The target is tRNA pseudouridine synthase B from Chlamydia muridarum.

Target sequence: MELATEPIEGVLLVDKPQGRTSFSLIRSLVRLIGVKKIGHAGTLDPFATGVMVMLIGRKFTRLSDIMLFEDKEYSAVAHLGTTTDTYDCDGKIVGRSKKVPTMEEVLECTSYFQGEIQQVPPMFSAKKVQGKKLYEYARQGLSIERSFATVRVDLRLIKYEYPRLHFVVKCSKGTYIRSIAHELGNMLGCGAYLEELRRLRSGNFSIDQCIDGNHLDEPGFDVFPHLRDANGLILQPTPVL

Starting minibinder: MWERLDPKEEQPFLAPGGEVVYVVMGDPERAIEILRELIPYYEKIGNRHLLMLAKALLRRAQQ

Predicted structure:
Amino acid sequence: MELATEPIEGVLLVDKPQGRTSFSLIRSLVRLIGVKKIGHAGTLDPFATGVMVMLIGRKFTRLSDIMLFEDKEYSAVAHLGTTTDTYDCDGKIVGRSKKVPTMEEVLECTSYFQGEIQQVPPMFSAKKVQGKKLYEYARQGLSIERSFATVRVDLRLIKYEYPRLHFVVKCSKGTYIRSIAHELGNMLGCGAYLEELRRLRSGNFSIDQCIDGNHLDEPGFDVFPHLRDANGLILQPTPVL
Amino acid sequence: MWERLDPKEEQPFLAPGGEVVYVVMGDPERAIEILRELIPYYEKIGNRHLLMLAKALLRRAQQ
């Protein structure tokens, strides 16, 4: 592994492509830049896309928890009329309904996702209970008692064309958008699962600042021009000619 | 009209003591009992989000 003449340190903002695990993308970055450890400020499920905050170097990896706790913004599509066990498109179908909610019903139900709400983490999640992550119990077919968390949300309806309900949500740490989709479906009387999820922002880091995550698999891709400080400012700006 | 494929489908709710109670739609009699207790509580404390969710599930369980 070869390093540049200067240490590779900074924040790298990556748009995770659909279908990749967050850790496979992290491993690609490790391989590309030759460091042994990369921190992050929160993973995304394989079906999800959007902002991944990669933390390179000791100065930056120590900020992981602070950045993980920043608020987030998501674009999401709930698929109405079908429920799944994971609350998302990767799960098994567990219910169906033929009810088609009206726009008036959708507007009313989405209005209840403003301010503080209480959520229970989904069983298919990375939340730990009794020393194990919930998805470890779920893979064994077990259901474990979970507790409520208070989260803050601000949901805005973007578009409704049955069966697709597109919304944007700003939310505090620990909010599960899969749970929001599941609850919307229950409120509307038809069920729903989360079909699409895209993280648009994590704290002050926006999707517009991200590189395409597929570049991390290109041998020789140069990350230096894209490295940022903790505030999101480019560390090594391109010289003006 | 619902086509239920898994009778264990559930929705968690916050109970008055701060514990989680689960409404399981495969057991509508129990679901109705739980929801009828939760709805007055949510009205009293002003929890609009859980109130709407509970009312919607009560209507479903009574069908």

All structures and mutation effects described here are computational predictions, and none has been measured in an experiment.

Round 1 makes the binder mutations R4→Y, L5→S and L14→D, and the modelled interface deteriorates sharply. In the binder's N-terminal loop, Y4 gains a backbone hydrogen bond to target R96, while S5 gives up leucine's contacts with target I93 and V94. On the first strand, D14 puts a charge against target F148 and pairs with target R146, which loses its salt bridge to binder E10. Placing a carboxylate against an aromatic ring may be costly, but the mutations cannot be judged separately. All are discarded.

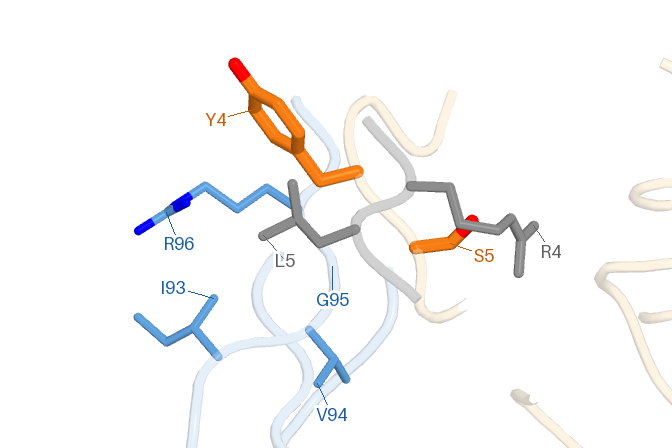
L5→S and R4→Y beside target I93, V94 and R96, with old side chains in gray, new ones in orange and target residues in blue. Dashes in these pictures mark polar contacts in a single prediction; the text counts only contacts that most of the models share.

Round 2 combines L5→I, Y22→K and H49→R, with little change in predicted binding. On the binder's second helix, R49 turns histidine's hydrogen bond with target E183 into a salt bridge and reaches the backbone of target Q118. On the second strand, K22 bonds to the target backbone at F124, whereas tyrosine bonded at R146. I5 spreads along target I93 to R96. The binder settles differently and loses its E10 salt bridge, so gains and losses may cancel. The starting design remains the running best.

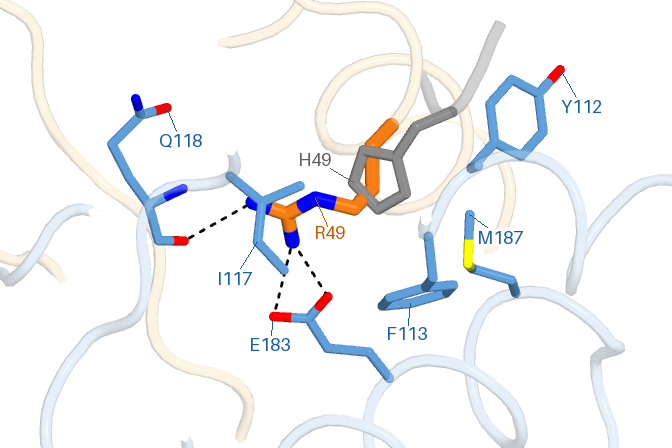
H49→R among target Y112, F113, I117, Q118 and E183.

In round 3, L5→I alone leaves the modelled interface about as good as before. The branched side chain stays against target V94 and trades I93 for G95, apparently an even exchange. It is not kept.

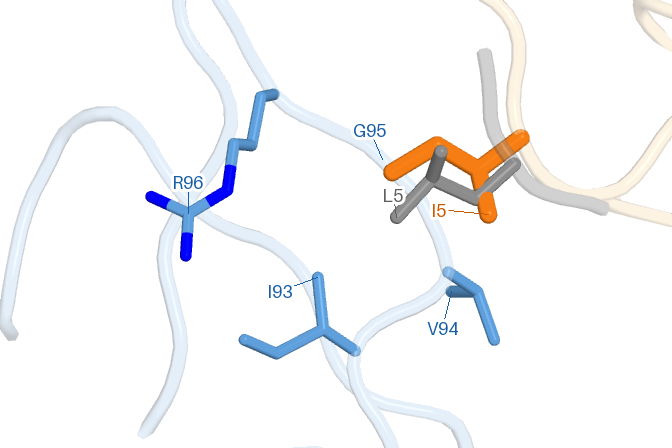
L5→I alongside target I93, V94, G95 and R96.

Round 4 tries L5→V, and predicted binding again holds steady. The shorter valine only grazes target V94, losing the backbone hydrogen bond there and the contact with target I93. This suggests that leucine's contacts are dispensable, and that their loss alone is unlikely to explain round 1. The running best retains L5.

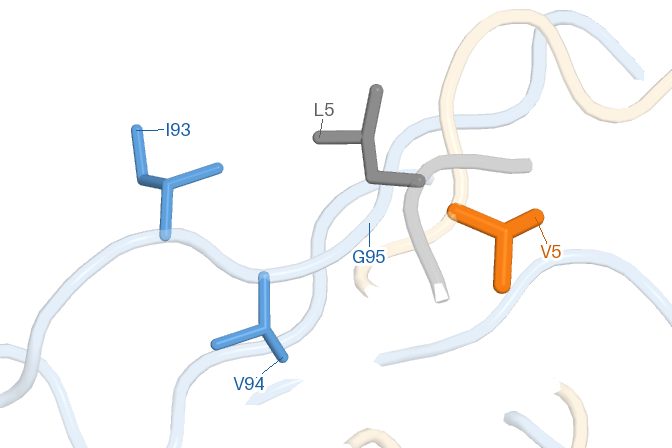
L5→V next to target I93, V94 and G95.

With P12→F in round 5, the modelled interface neither improves nor deteriorates appreciably. Proline on the binder's first strand touches target V120, and the larger ring also reaches M123 and L134. The added hydrophobic contact may be offset elsewhere, as binder V20 leaves target S147 and F148 and binder E10 loses its salt bridge. Proline stays.

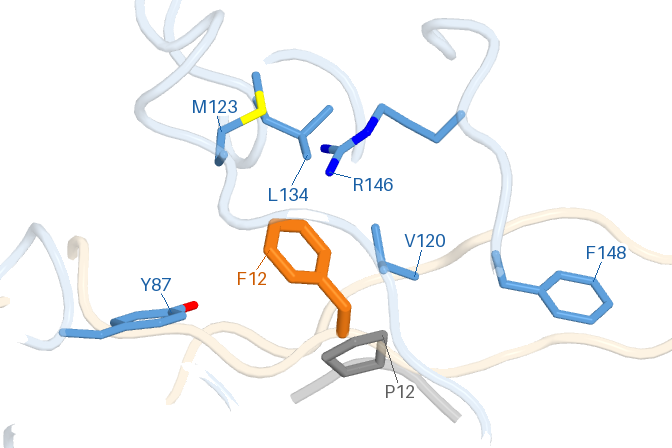
P12→F near target V120, M123 and L134.

Round 6 introduces H49→Y, which is predicted to weaken binding. Tyrosine preserves histidine's contacts with target F113, I117 and M187, still hydrogen-bonds to E183 and also touches Y112. These local contacts do not explain the decline, although farther away binder Y22 loses its bond to the backbone of target R146. The mutation is dropped.

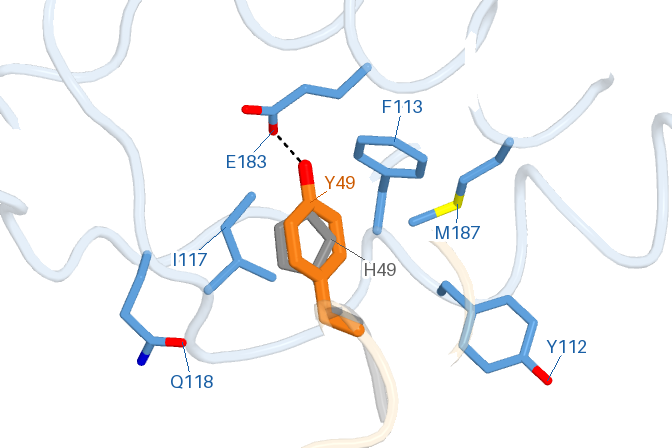
H49→Y among target Y112, F113, I117, E183 and M187.

Round 7 brings together E9→Y, H49→R and M52→F, and the modelled interface improves slightly. Where the loop glutamate hardly met the target, Y9 lies against target T83, V94 and H182 and hydrogen-bonds to N186. R49 again forms a salt bridge with target E183 and bonds to the Q118 backbone, while binder N47 lets go of Q118. One helical turn along, F52 keeps methionine's contacts with target Y112 and M187 and adds E108 and C109. The rings plausibly cover more surface while arginine complements an acidic site, but no single mutation can be credited. All three enter the running best.

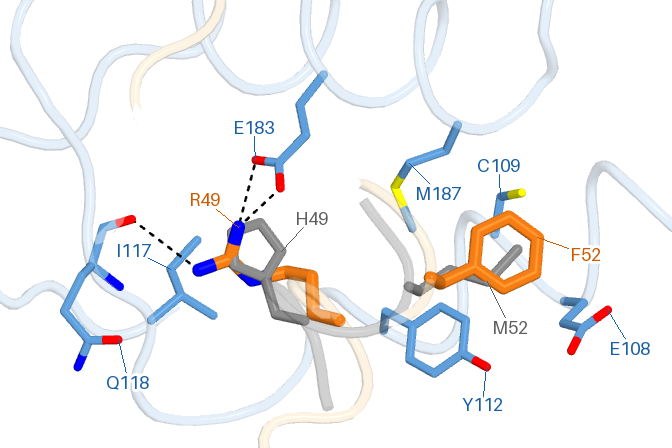
H49→R and M52→F facing target E108, C109, Y112, Q118, E183 and M187.

Round 8 tests R4→L, and predicted binding is essentially unchanged. L4 merely brushes target V94, and the backbone hydrogen bond that arginine made with target R96 disappears. Neighbouring binder L5 gains contacts with both residues, but binder M1 and E3 lose interactions with target K98, and binder W2 leaves target C190. The loop seems to swap one set of contacts for another, and R4 is retained.

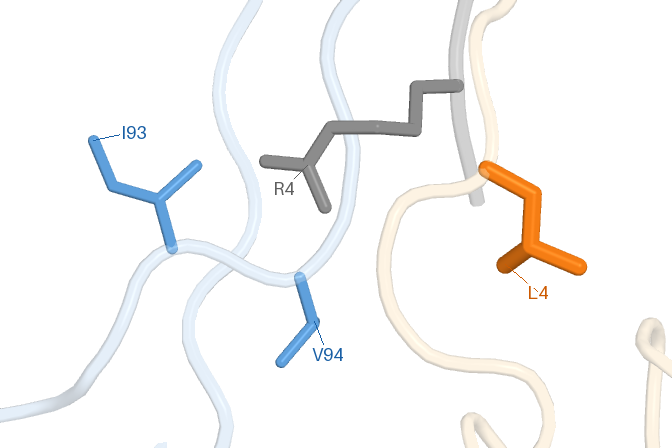
R4→L near target I93 and V94.

In round 9, V20→K, Y22→V and R49→Y are predicted to weaken binding greatly. K20 abandons valine's site on target V120, S147 and F148 for F124 and S125. V22 has no hydroxyl to bond with the backbone of target R146, and Y49 loses the salt bridge to target E183 and leaves Y112, F113 and I117. The whole binder moves, perhaps because its strand and helix anchors are disturbed together. None of this is carried forward.

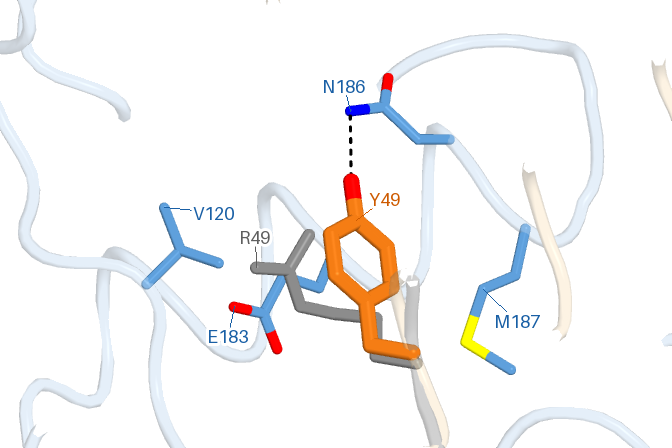
R49→Y by target V120, E183, N186 and M187, with the old binder superimposed on the new pose.

Round 10 makes F52→K, with no appreciable effect on predicted binding. Lysine still touches target Y112 and M187, presumably through its long hydrocarbon stem, and its charged tip pairs with target E108. The binder also repositions, its N-terminus moving from target K98 toward E145. An aromatic ring thus appears optional at binder position 52, though the running best keeps it.

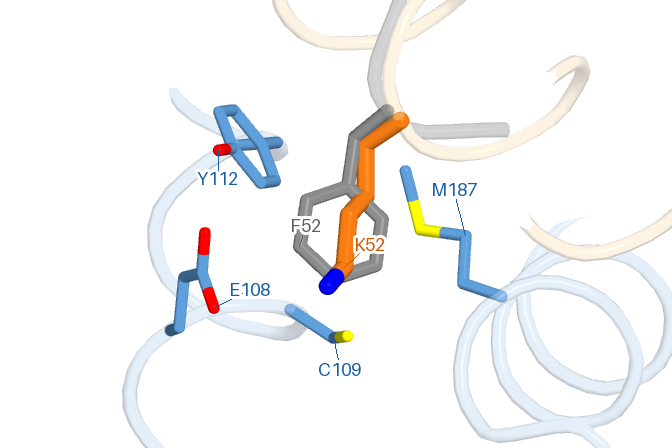
F52→K beside target E108, C109, Y112 and M187.

Round 11 applies E10→Q, F13→M and R49→I, and the modelled interface deteriorates. Neutral Q10 loses the salt bridge to target R146 and hydrogen-bonds to target Q130 instead. I49 remains against target Y112, F113 and I117 but cannot make arginine's polar bonds to E183 and Q118. Binder position 13 only skims target F148 either way. The lost charge pairs are a plausible cause, although the binder also changes position. The running best stands.

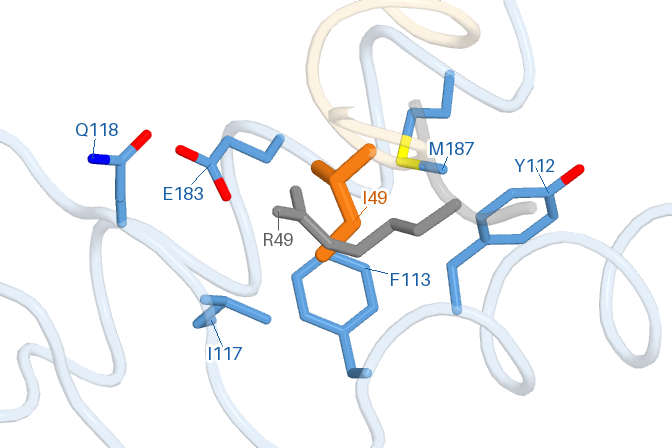
R49→I among target Y112, F113, I117, Q118 and E183.

Q11→I, the only mutation in round 12, is predicted to strengthen binding. Glutamine on the binder's first strand hydrogen-bonds to target N186, whereas isoleucine rests against target H182. Binder Y9 gains a hydrogen bond to that histidine and keeps its own to N186. A nonpolar neighbour may suit the histidine ring, and β-branched residues generally favor strands. I11 joins the running best.

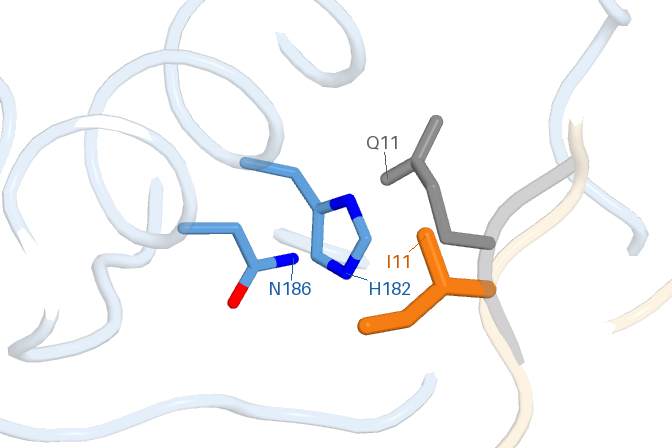
Q11→I next to target H182 and N186.

Round 13 tries Y9→H, and the modelled interface comes out about level. Histidine keeps a hydrogen bond to target H182 and meets Y87, but gives up T83, V94 and N186. As the binder resettles, its M1 and W2 pick up contacts that may compensate. Tyrosine is retained.

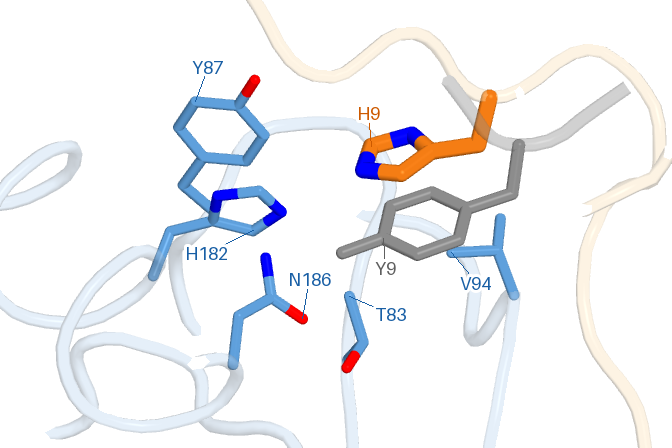
Y9→H amid target T83, Y87, V94, H182 and N186.

Round 14 returns to R4→L, and this time the modelled interface improves. Leucine still makes little contact, and binder L5 again gains a backbone hydrogen bond to target V94. In the present running best, however, binder R4 sits close to the positive charge of target R96, so replacing it may relieve repulsion. The N-terminal losses of round 8 also do not recur, M1 having already lost its bond in round 12. A mutation's value can evidently depend on the rest of the sequence, which here differs only by I11. L4 is carried forward.

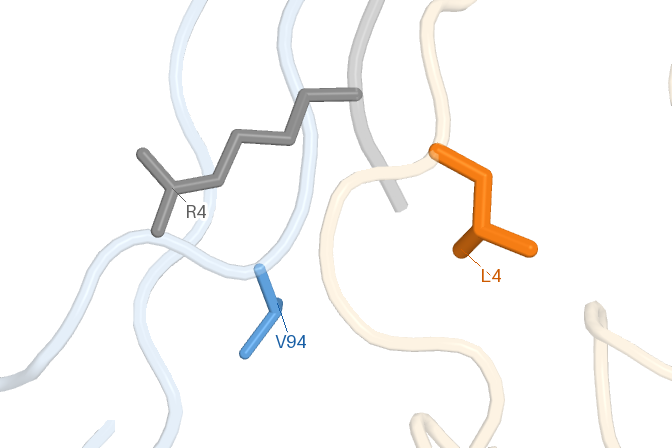
R4→L near target V94, with the old binder superimposed on the new pose.

In round 15, V20→I makes no real difference to predicted binding. Isoleucine keeps valine's contacts with target V120, S147 and F148 and adds R146, while binder I11 slips off target H182. The site seems to accept an extra carbon without rewarding it, and valine stays.

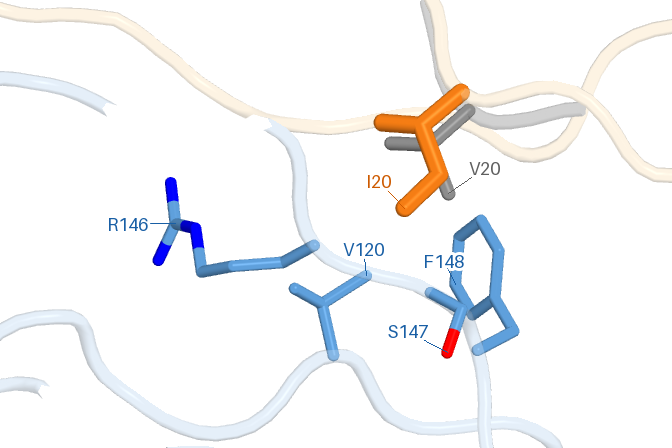
V20→I against target V120, R146, S147 and F148.

Round 16 combines Y9→E, Y22→I and R49→H, which are predicted to weaken binding severely. E9 still touches target V94 but lacks tyrosine's hydrogen bonds to H182 and N186. I22 exchanges the bond to the target's R146 backbone for contacts with L134, A138 and I144. H49 reduces the salt bridge with target E183 to a hydrogen bond and loses the Q118 backbone. Two of these mutations undo changes from round 7, but their effect cannot be separated from that of Y22→I. All are discarded.

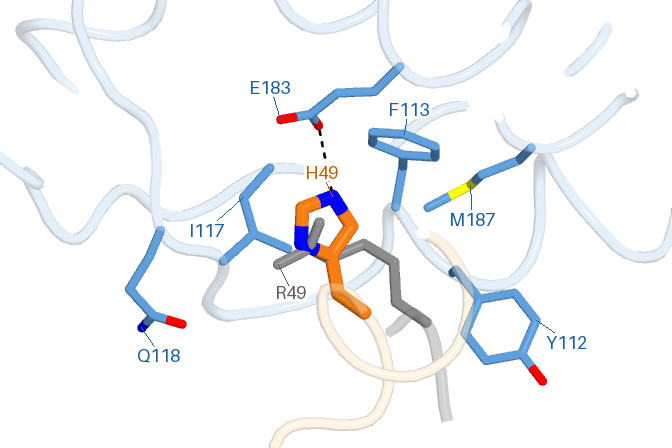
R49→H among target F113, I117, Q118, E183 and M187.

The best design overall is the one from round 14. It carries R4→L, E9→Y, Q11→I, H49→R and M52→F, its interface is modelled with confidence, and its predicted binding is far stronger than that of the starting design.

Final sequence: MWELLDPKYEIPFLAPGGEVVYVVMGDPERAIEILRELIPYYEKIGNRRLLFLAKALLRRAQQ

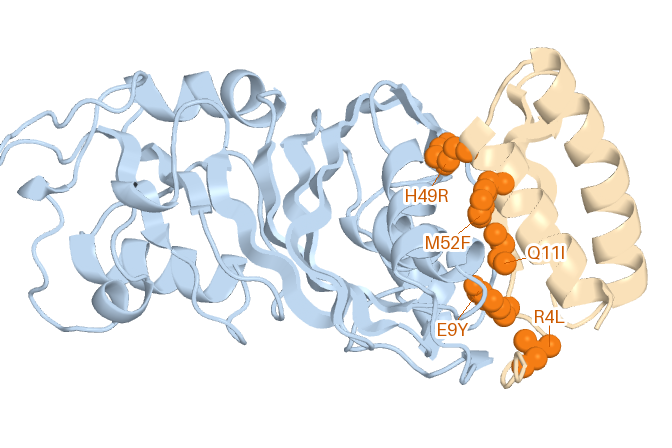
The final complex, with the target in pale blue, the binder in pale orange and the side chains that differ from the start as orange spheres.

Against this target, the predictions favor a binder whose second helix covers the hydrophobic surface of target Y112, F113, I117 and M187 while satisfying nearby E183. Arginine at binder position 49 offers both a long stem and a complementary charge, although its benefit is never isolated. Position 52 accepts phenylalanine or lysine, both able to lie against target Y112 and M187, and binder L53, A56 and L57 complete that face.

In the binder's loop, W2 supplies a broad ring, and E3, L5 and D6 make backbone hydrogen bonds along target V94 to R96. The clearest individual predicted gains come from nonpolar isoleucine at position 11, beside target H182, and then from uncharged leucine at position 4, near target R96. Position 9 suits a ring that can hydrogen-bond, either tyrosine or histidine, while position 5 tolerates leucine, isoleucine or valine.

On the strands, the favored designs keep hydrophobic side chains at binder positions 14 and 20 against target F148, with binder E10 and Y22 engaging target R146. The predictions argue against tyrosine at position 49. More tentatively, since the evidence comes from combined mutations, they also disfavor adding charge at positions 14 or 20 and giving up the salt bridges to target R146 and E183 together.